# Mutating a helical minibinder against neudesin

The target was neudesin, a secreted protein of jawed vertebrates, and the starting design was a minibinder of 74 residues. All structures were models, and it was computation, not measurement, that decided whether a mutation strengthened, weakened or maintained binding.

Target sequence: MAAPGLRRRPNLWPFLQALVLALNLAAVRAQQTPRTPERGPPVRLFTEEELARYRGEEEDQPIYLAVKGVVFDVTSGKEFYGRGAPYNALVGKDSTRGVAKMSLDPADLTHDTTGLTEEELKSLDDIFTNVYKAKYPIVGYTARRILNEDGSPNRNFKPEDQPHFDIKDEF

Starting binder: ESEEEEEERALNFMIYLLIELFKQYAKAKANGEDTEKHREILKRYLRMLEKREGFSEEHREIIERVKEILEADE

Predicted complex (target, then binder):
């Protein structure tokens, strides 16, 4: 029975099969009922400048990535997001557009959703909920999500809920 | 970095996201939970991937395997 971290090979077929099996084993090991936290997740405001500091430059530095103005701690995904990793371009910023378009094009590494199709916006919502909210803890929100451009509070701001994620699942 | 390398990394990112979405389906299935929403999400995502050109043979094998698993579950 293969475990997570099976040897990498050019042929992805064994990896996919190992991944399916490992997910079954991880589900048996993982706590299925999340522990209720003593306090809710912190509400921390990130300016673009502050967020940019969290690119994993040092080994003990967390890696943050924002999607839909929500800042996720993606440190557990450092093989994908860390320094020198394939998707590092997304971190330290609000990469909403890149996620919606499934794009790493520098022009798409921005919060701006102008001109996205309905299909892309739906995909963004699906990925936001089922990849980022499902896998990574929220550590805060971007200033753009919490505040209007004039600095006044955004009346439409609503915090996200992650009750099942107080203890990270291991996959 | 060349334009070909950027495109390959973007295609790999699309497959990475497919795998991550599939993990949520597989976890729900393993836990005995309702998988209908996860199946709908995967089917929508697969339709978006069908519009993209340039996937390698290995990428297409992953895509087809996910499709086969979803069909077998129906």
């Amino acid at each position: 029975m293969a475990a997570p971290g099976l040897r990498r090979r050019p042929n992805l077929w064994p990896f996919l099969q190992a991944l399916v099996l490992a997910l079954n084993l991880a589900a048996v090991r993982a706590q299925q009922t999340p522990r209720t936290p003593e306090r809710g997740p912190p509400v921390r405001l990130f300016t673009e400048e502050e967020l940019a500091r969290y690119r994993g430059e040092e080994e003990d530095q967390p890696i943050y990535l924002a999607v839909k103005g929500v800042v996720f701690d993606v440190t557990s995904g450092k093989e994908f997001y860390g320094r020198g990793a394939p998707y590092n371009a997304l971190v330290g910023k609000d990469s909403t557009r890149g996620v919606a378009k499934m794009s790493l094009d520098p022009a798409d590494l921005t919060h701006d959703t102008t001109g996205l199709t309905e299909e892309e916006l739906k995909s963004l919502d699906d990925i936001f909920t089922n990849v980022y909210k499902a896998k990574y803890p929220i550590v805060g929100y971007t200033a753009r999500r919490i505040l209007n451009e004039d600095g006044s509070p955004n009346r439409n701001f609503k915090p996200e809920d992650q009750p099942h994620f107080d203890i990270k699942d291991e996959f | 970095e060349s334009e070909e390398e950027e495109e390959e990394r973007a295609l790999n990112f699309m497959i990475y996201l497919l795998i991550e979405l599939f993990k949520q389906y597989a976890k729900a299935k393993a836990n005995g939970e309702d998988t209908e929403k996860h199946r709908e999400i995967l089917k929508r995502y697969l339709r978006m991937l069908e519009k993209r050109e340039g996937f390698s043979e290995e990428h297409r094998e992953i895509i087809e395997r996910v499709k086969e698993i979803l069909e077998a579950d129906e």

The binder's first helix ran from the target's loop residues Tyr87, Met102 and Leu104 toward the helical surface bearing Val131 and Lys135. Its second helix lay against the target from Glu119 to Asp126, and its third touched the target's N-terminal region. Each round mutated the best design so far, called the template, and was compared with it.

## The hydrophobic face of the first helix

Round 1 introduced L21R at a binder leucine that rested against the target's Val131. Computed binding went down sharply, and the template stayed. The variant could not be placed reliably on the target. A long, charged side chain probably made a poor partner for the nonpolar valine.

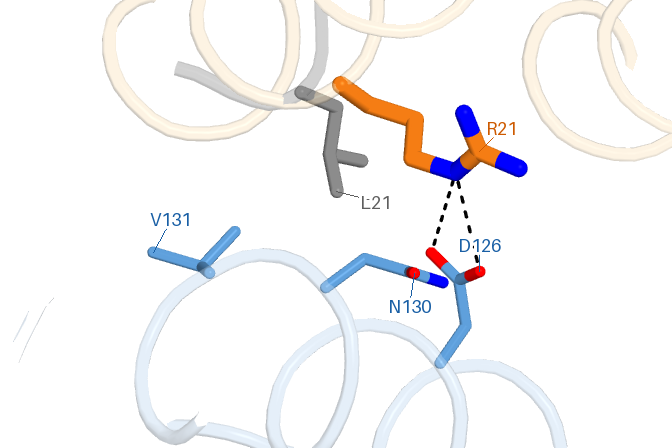
L21R near the target's Asp126, Asn130 and Val131, with the old side chain gray, the new one orange and target residues blue. These views use one predicted model apiece and draw its polar contacts as dashes; the text follows the consensus of the predictions, so the two can differ.

In round 2, F13Q replaced the binder ring that nestled among the target's Tyr87, Leu90, Met102 and Leu104. The result was a large fall in computed binding. No dependable binding geometry emerged, plausibly because a polar amide could not fill this greasy pocket as the ring had.

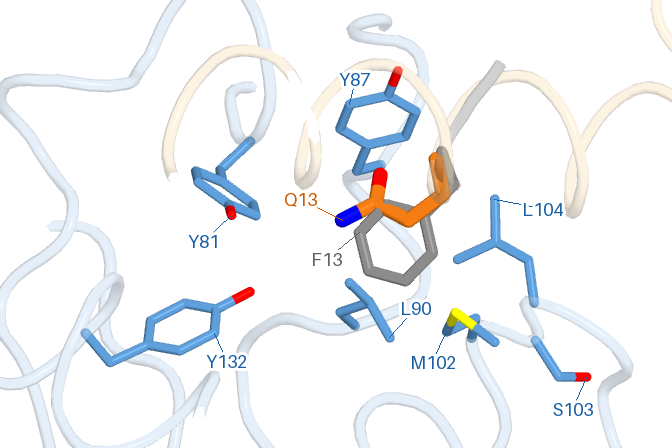
F13Q overlaid on the template's pose, among the target's Tyr87, Leu90, Met102 and Leu104.

Round 3 tried M14L, where the binder's methionine touched the target's Met102. Computed binding went far down. Leu14 still reached Met102, but the binder shifted, its Phe13 losing Met102 and its Arg9 losing the target's Leu104. New contacts, including a salt bridge from binder Arg47 to target Glu119, did not compensate. The shorter, branched leucine may have sat awkwardly against the loop.

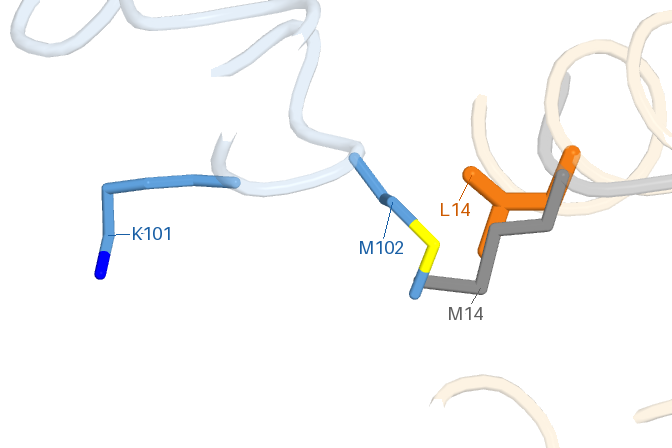
M14L beside the target's Lys101 and Met102.

Round 4 brought F13L to the binder phenylalanine in the Tyr87 and Met102 pocket. Here too computed binding dropped steeply, and the modelled placement was uncertain. Since leucine is also hydrophobic, the pocket seemed to need the size or flat shape of a ring.

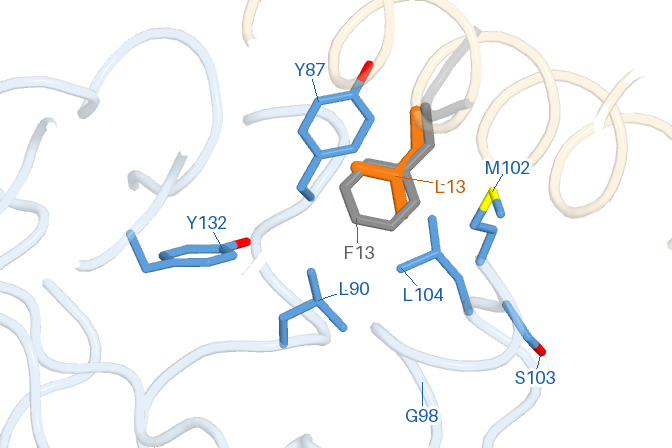
F13L among the target's Tyr87, Leu90, Met102 and Leu104.

## Around the target's Lys135

Round 5 combined N12Y and E20Q. The binder's Asn12 had a hydrogen bond to the target's Tyr87 involving backbone, while its Glu20 lay against Val131 and formed a salt bridge with Lys135. The pair sent computed binding far down. No trustworthy complex was obtained, and this round alone could not separate added bulk from lost charge.

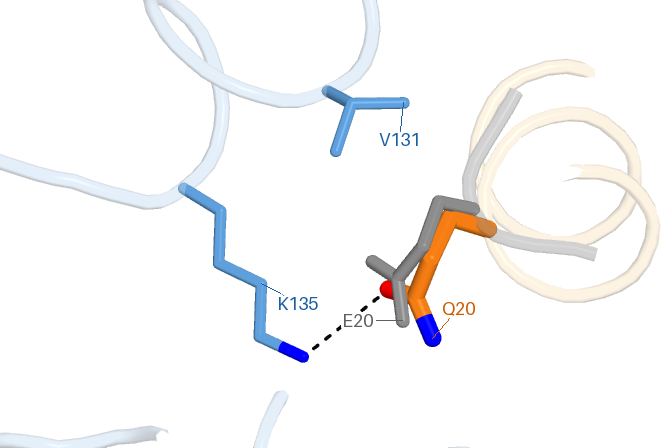
E20Q beside the target's Val131 and Lys135.

In round 6, E20R reversed the charge of the binder's partner for Lys135. Computed binding went down by a wide margin, with no reliable arrangement of the chains. Arginine would be expected to repel the lysine that glutamate had attracted.

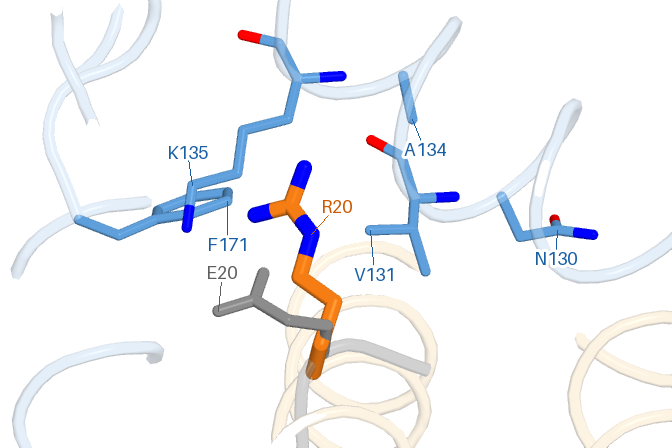
E20R overlaid on the template's pose, near the target's Val131, Ala134 and Lys135.

## The second helix

Round 7 made M48Y, at a binder methionine lying against the target's Met102, Glu119 and Ser123. A large drop in computed binding followed. The binder's position became uncertain, perhaps because a rigid ring could not follow the surface as the flexible methionine had.

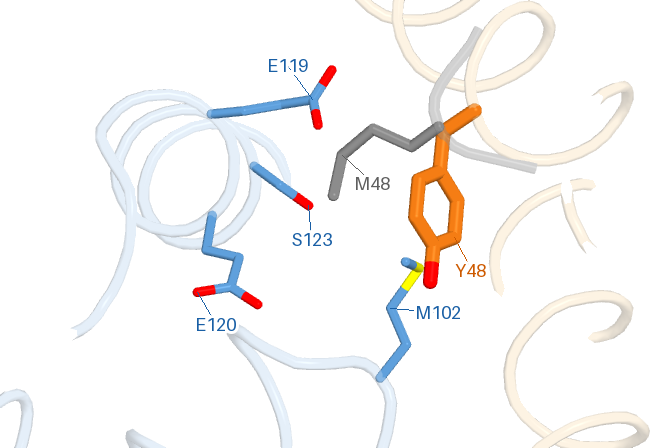
M48Y overlaid on the template's pose, near the target's Met102, Glu119 and Ser123.

## The aromatic patch and the Lys135 site

Round 8 paired Y16V with N31M. The binder's Tyr16 touched the target's Phe80, Tyr81 and Tyr87 and hydrogen-bonded to Tyr81, whereas Asn31 had no consistent partner. Computed binding went down. Val16 kept Phe80 and Tyr87 but lost Tyr81, Met31 reached the target's Val28, and binder Phe13 lost Met102 and Leu104. Valine may have been too small for the aromatic patch, but neither mutation was tested alone.

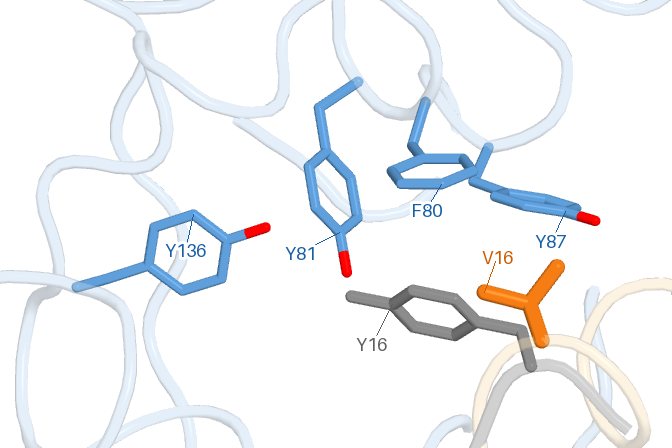
Y16V beside the target's Phe80, Tyr81, Tyr87 and Tyr136.

Round 9 tested E20Q by itself, at the binder glutamate paired with the target's Lys135. Computed binding again fell sharply, and the complex could not be modelled with confidence. Glutamine has nearly the shape of glutamate, so the missing charge was the likely cause. This mutation was enough to account for the loss in round 5, leaving the effect of N12Y unknown.

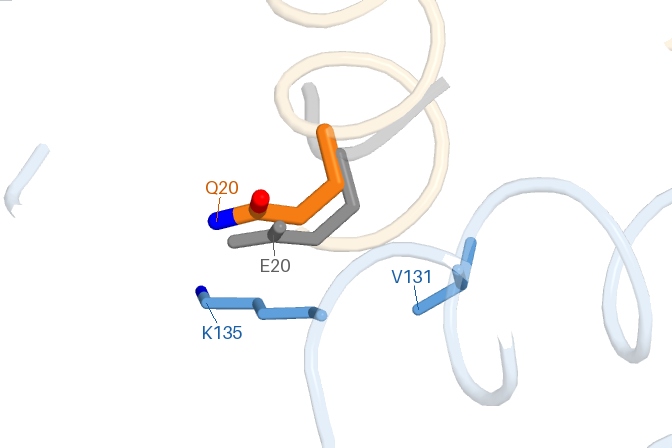
E20Q overlaid on the template's pose, beside the target's Val131 and Lys135.

In round 10, E20T changed the same salt-bridging residue, and E58D shortened a glutamate in the binder's third helix that had no lasting target contact. Together they took computed binding far down, leaving no credible placement. The short, neutral threonine fitted the pattern at position 20, though Asp58 could have contributed.

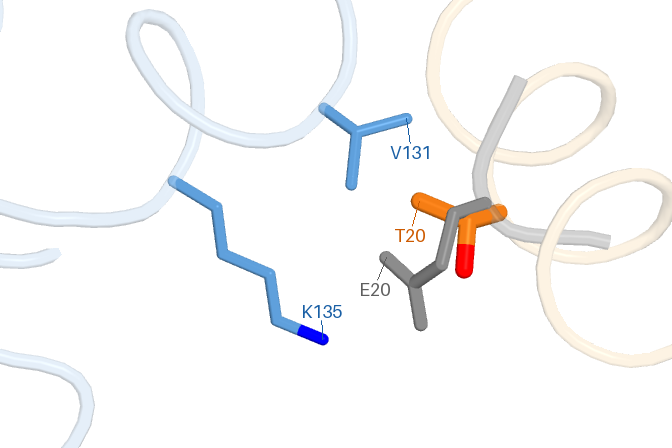
E20T overlaid on the template's pose, beside the target's Val131 and Lys135.

Round 11 applied Y16I to the binder tyrosine that met the target's Phe80, Tyr81 and Tyr87. Computed binding held about level, and the template was retained. Ile16 touched Phe80 and Tyr87 only. The binder shifted so that its Glu6 reached the target's Leu104 and the backbone of Asp105, while its Phe13 lost Met102 and Leu104. The bond to Tyr81 thus appeared dispensable. Phe13 had lost the same contacts in round 8, so that change did not explain the difference between the rounds.

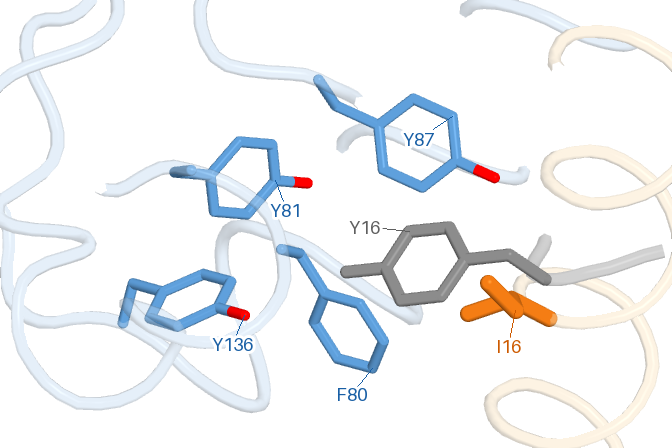
Y16I beside the target's Phe80, Tyr81, Tyr87 and Tyr136.

## Around the target's Met102 and Val131

Round 12 joined A30T, at a binder alanine that grazed the target's Ala27, with M48V, at the methionine spanning Met102, Glu119 and Ser123. Computed binding went down heavily. Thr30 found no regular partner, and Val48 kept Met102 and Glu119 but not Ser123. The binder moved, losing contacts with the target's N-terminal Leu12, Leu16 and Leu23. Both new residues branch at the beta carbon, which helices tolerate poorly, so either could have been responsible.

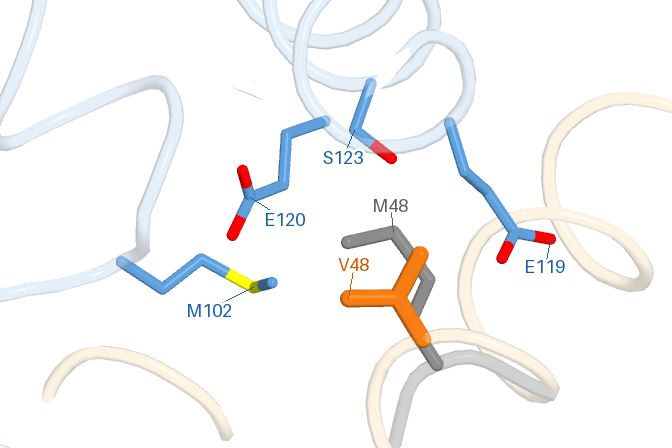
M48V near the target's Met102, Glu119 and Ser123.

Round 13 combined L21V, at the binder leucine against the target's Val131, with K27N, at a lysine with no stable contact. The decline in computed binding was large. Val21 only brushed Val131, Asn27 just reached the target's Arg35, and the binder shifted off the same N-terminal leucines. Valine may have lacked the reach of leucine, although its effect was not isolated.

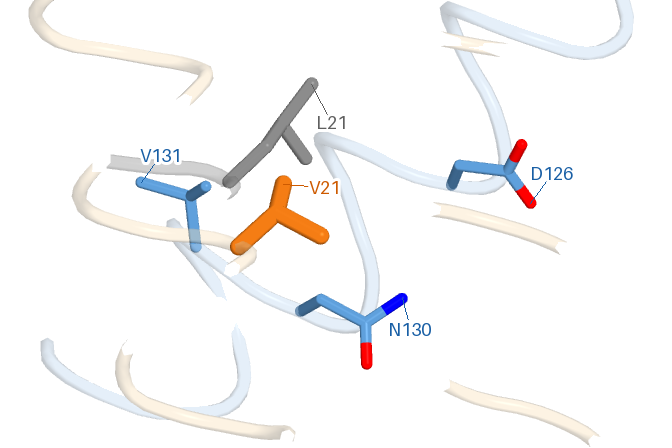
L21V near the target's Asp126, Asn130 and Val131.

In round 14, M14R replaced the binder methionine that lay against the target's Met102. Computed binding went up substantially, and this variant became the template. Arg14 kept the Met102 contact and added a hydrogen bond to the backbone of the target's Lys101. Its unbranched stem probably stood in for methionine, as leucine could not, while its polar tip anchored the loop.

The binder also shifted, bringing its Leu17 onto Met102 and leaving the target's N-terminal leucines. Both changes had occurred in rounds 12 and 13 too, so the new hydrogen bond was the more likely source of the gain.

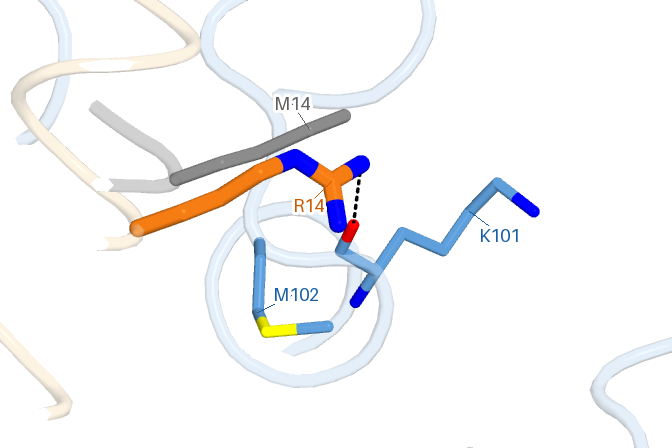
M14R beside the target's Lys101 and Met102.

## Aromatic residues across both helices

Round 15 added Y16H and Y45W to the template carrying Arg14. The binder's Tyr16 touched the target's Phe80, Tyr81 and Tyr87, with a hydrogen bond to Tyr81, and its Tyr45 touched only Met102. Computed binding went up, and both mutations were carried forward.

His16 kept Phe80 and Tyr87 and hydrogen-bonded to the latter. Trp45 spread across the target's Met102, Ser123, Asp126 and Ile127, also hydrogen-bonding to Asp126. As the binder resettled, its Leu21 traded Val131 for Asp126, and its Asn12 and Phe13 lost backbone hydrogen bonds with Tyr87. The larger indole plausibly filled the space between the target's loop and helix, but the credit could not be divided between the mutations.

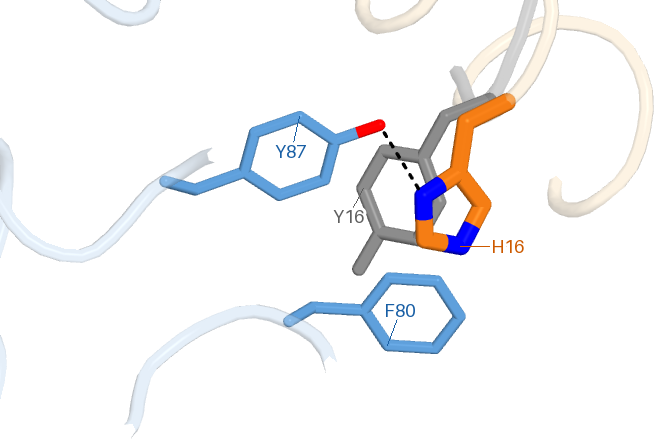
Y16H beside the target's Phe80 and Tyr87, with the old binder overlaid on the new pose.

Round 16 tried F13Y and Q24R. The binder's Phe13 occupied the pocket of Tyr87, Leu90, Met102 and Leu104, and its Gln24 touched the target's Asn130. Computed binding was essentially unchanged, so neither mutation was kept. Tyr13 lost Leu104 but hydrogen-bonded to the target's Tyr132, and Arg24 touched Ala134 as well as Asn130. The pocket apparently accepted another ring, although opposing effects of the mutations could have cancelled.

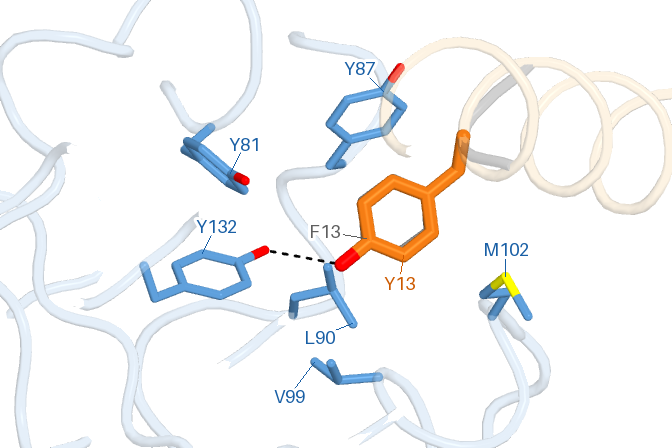
F13Y among the target's Tyr87, Leu90, Met102 and Tyr132, with the old binder overlaid on the new pose.

## What neudesin wants from a binder

The best design came from round 15 and carried M14R, Y16H and Y45W. Its interface was modelled with confidence, and its computed binding was far above that of the starting design.

Best binder: ESEEEEEERALNFRIHLLIELFKQYAKAKANGEDTEKHREILKRWLRMLEKREGFSEEHREIIERVKEILEADE

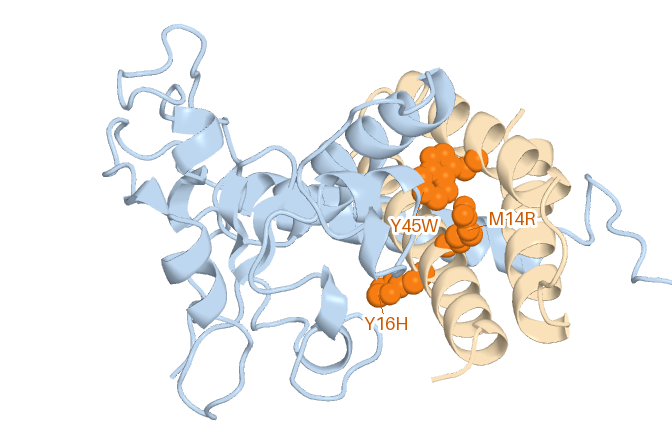
The final complex, with the target pale blue, the binder pale orange and side chains that differ from the start as orange spheres.

The predictions favored a binder that surrounded the target's Met102, using Phe13, Arg14, Leu17, Trp45 and Met48. Position 13 called for an aromatic ring, and position 14 for a long, unbranched side chain, best of all an arginine reaching the Lys101 backbone. Position 20 needed a negative charge facing the target's Lys135. Position 16 was more tolerant, with tyrosine, isoleucine and histidine all serving against Phe80 and Tyr87. Histidine there, together with tryptophan at 45 near Asp126 and Ile127, gave the highest computed binding. Leucine at 21 and methionine at 48 outperformed the alternatives tried.

The predictions argued against removing the ring at 13, placing leucine at 14, neutralizing or reversing the charge at 20, and putting arginine at 21 or tyrosine at 48. Valine at 16, 21 or 48 was also disfavored, though each was seen only alongside another mutation.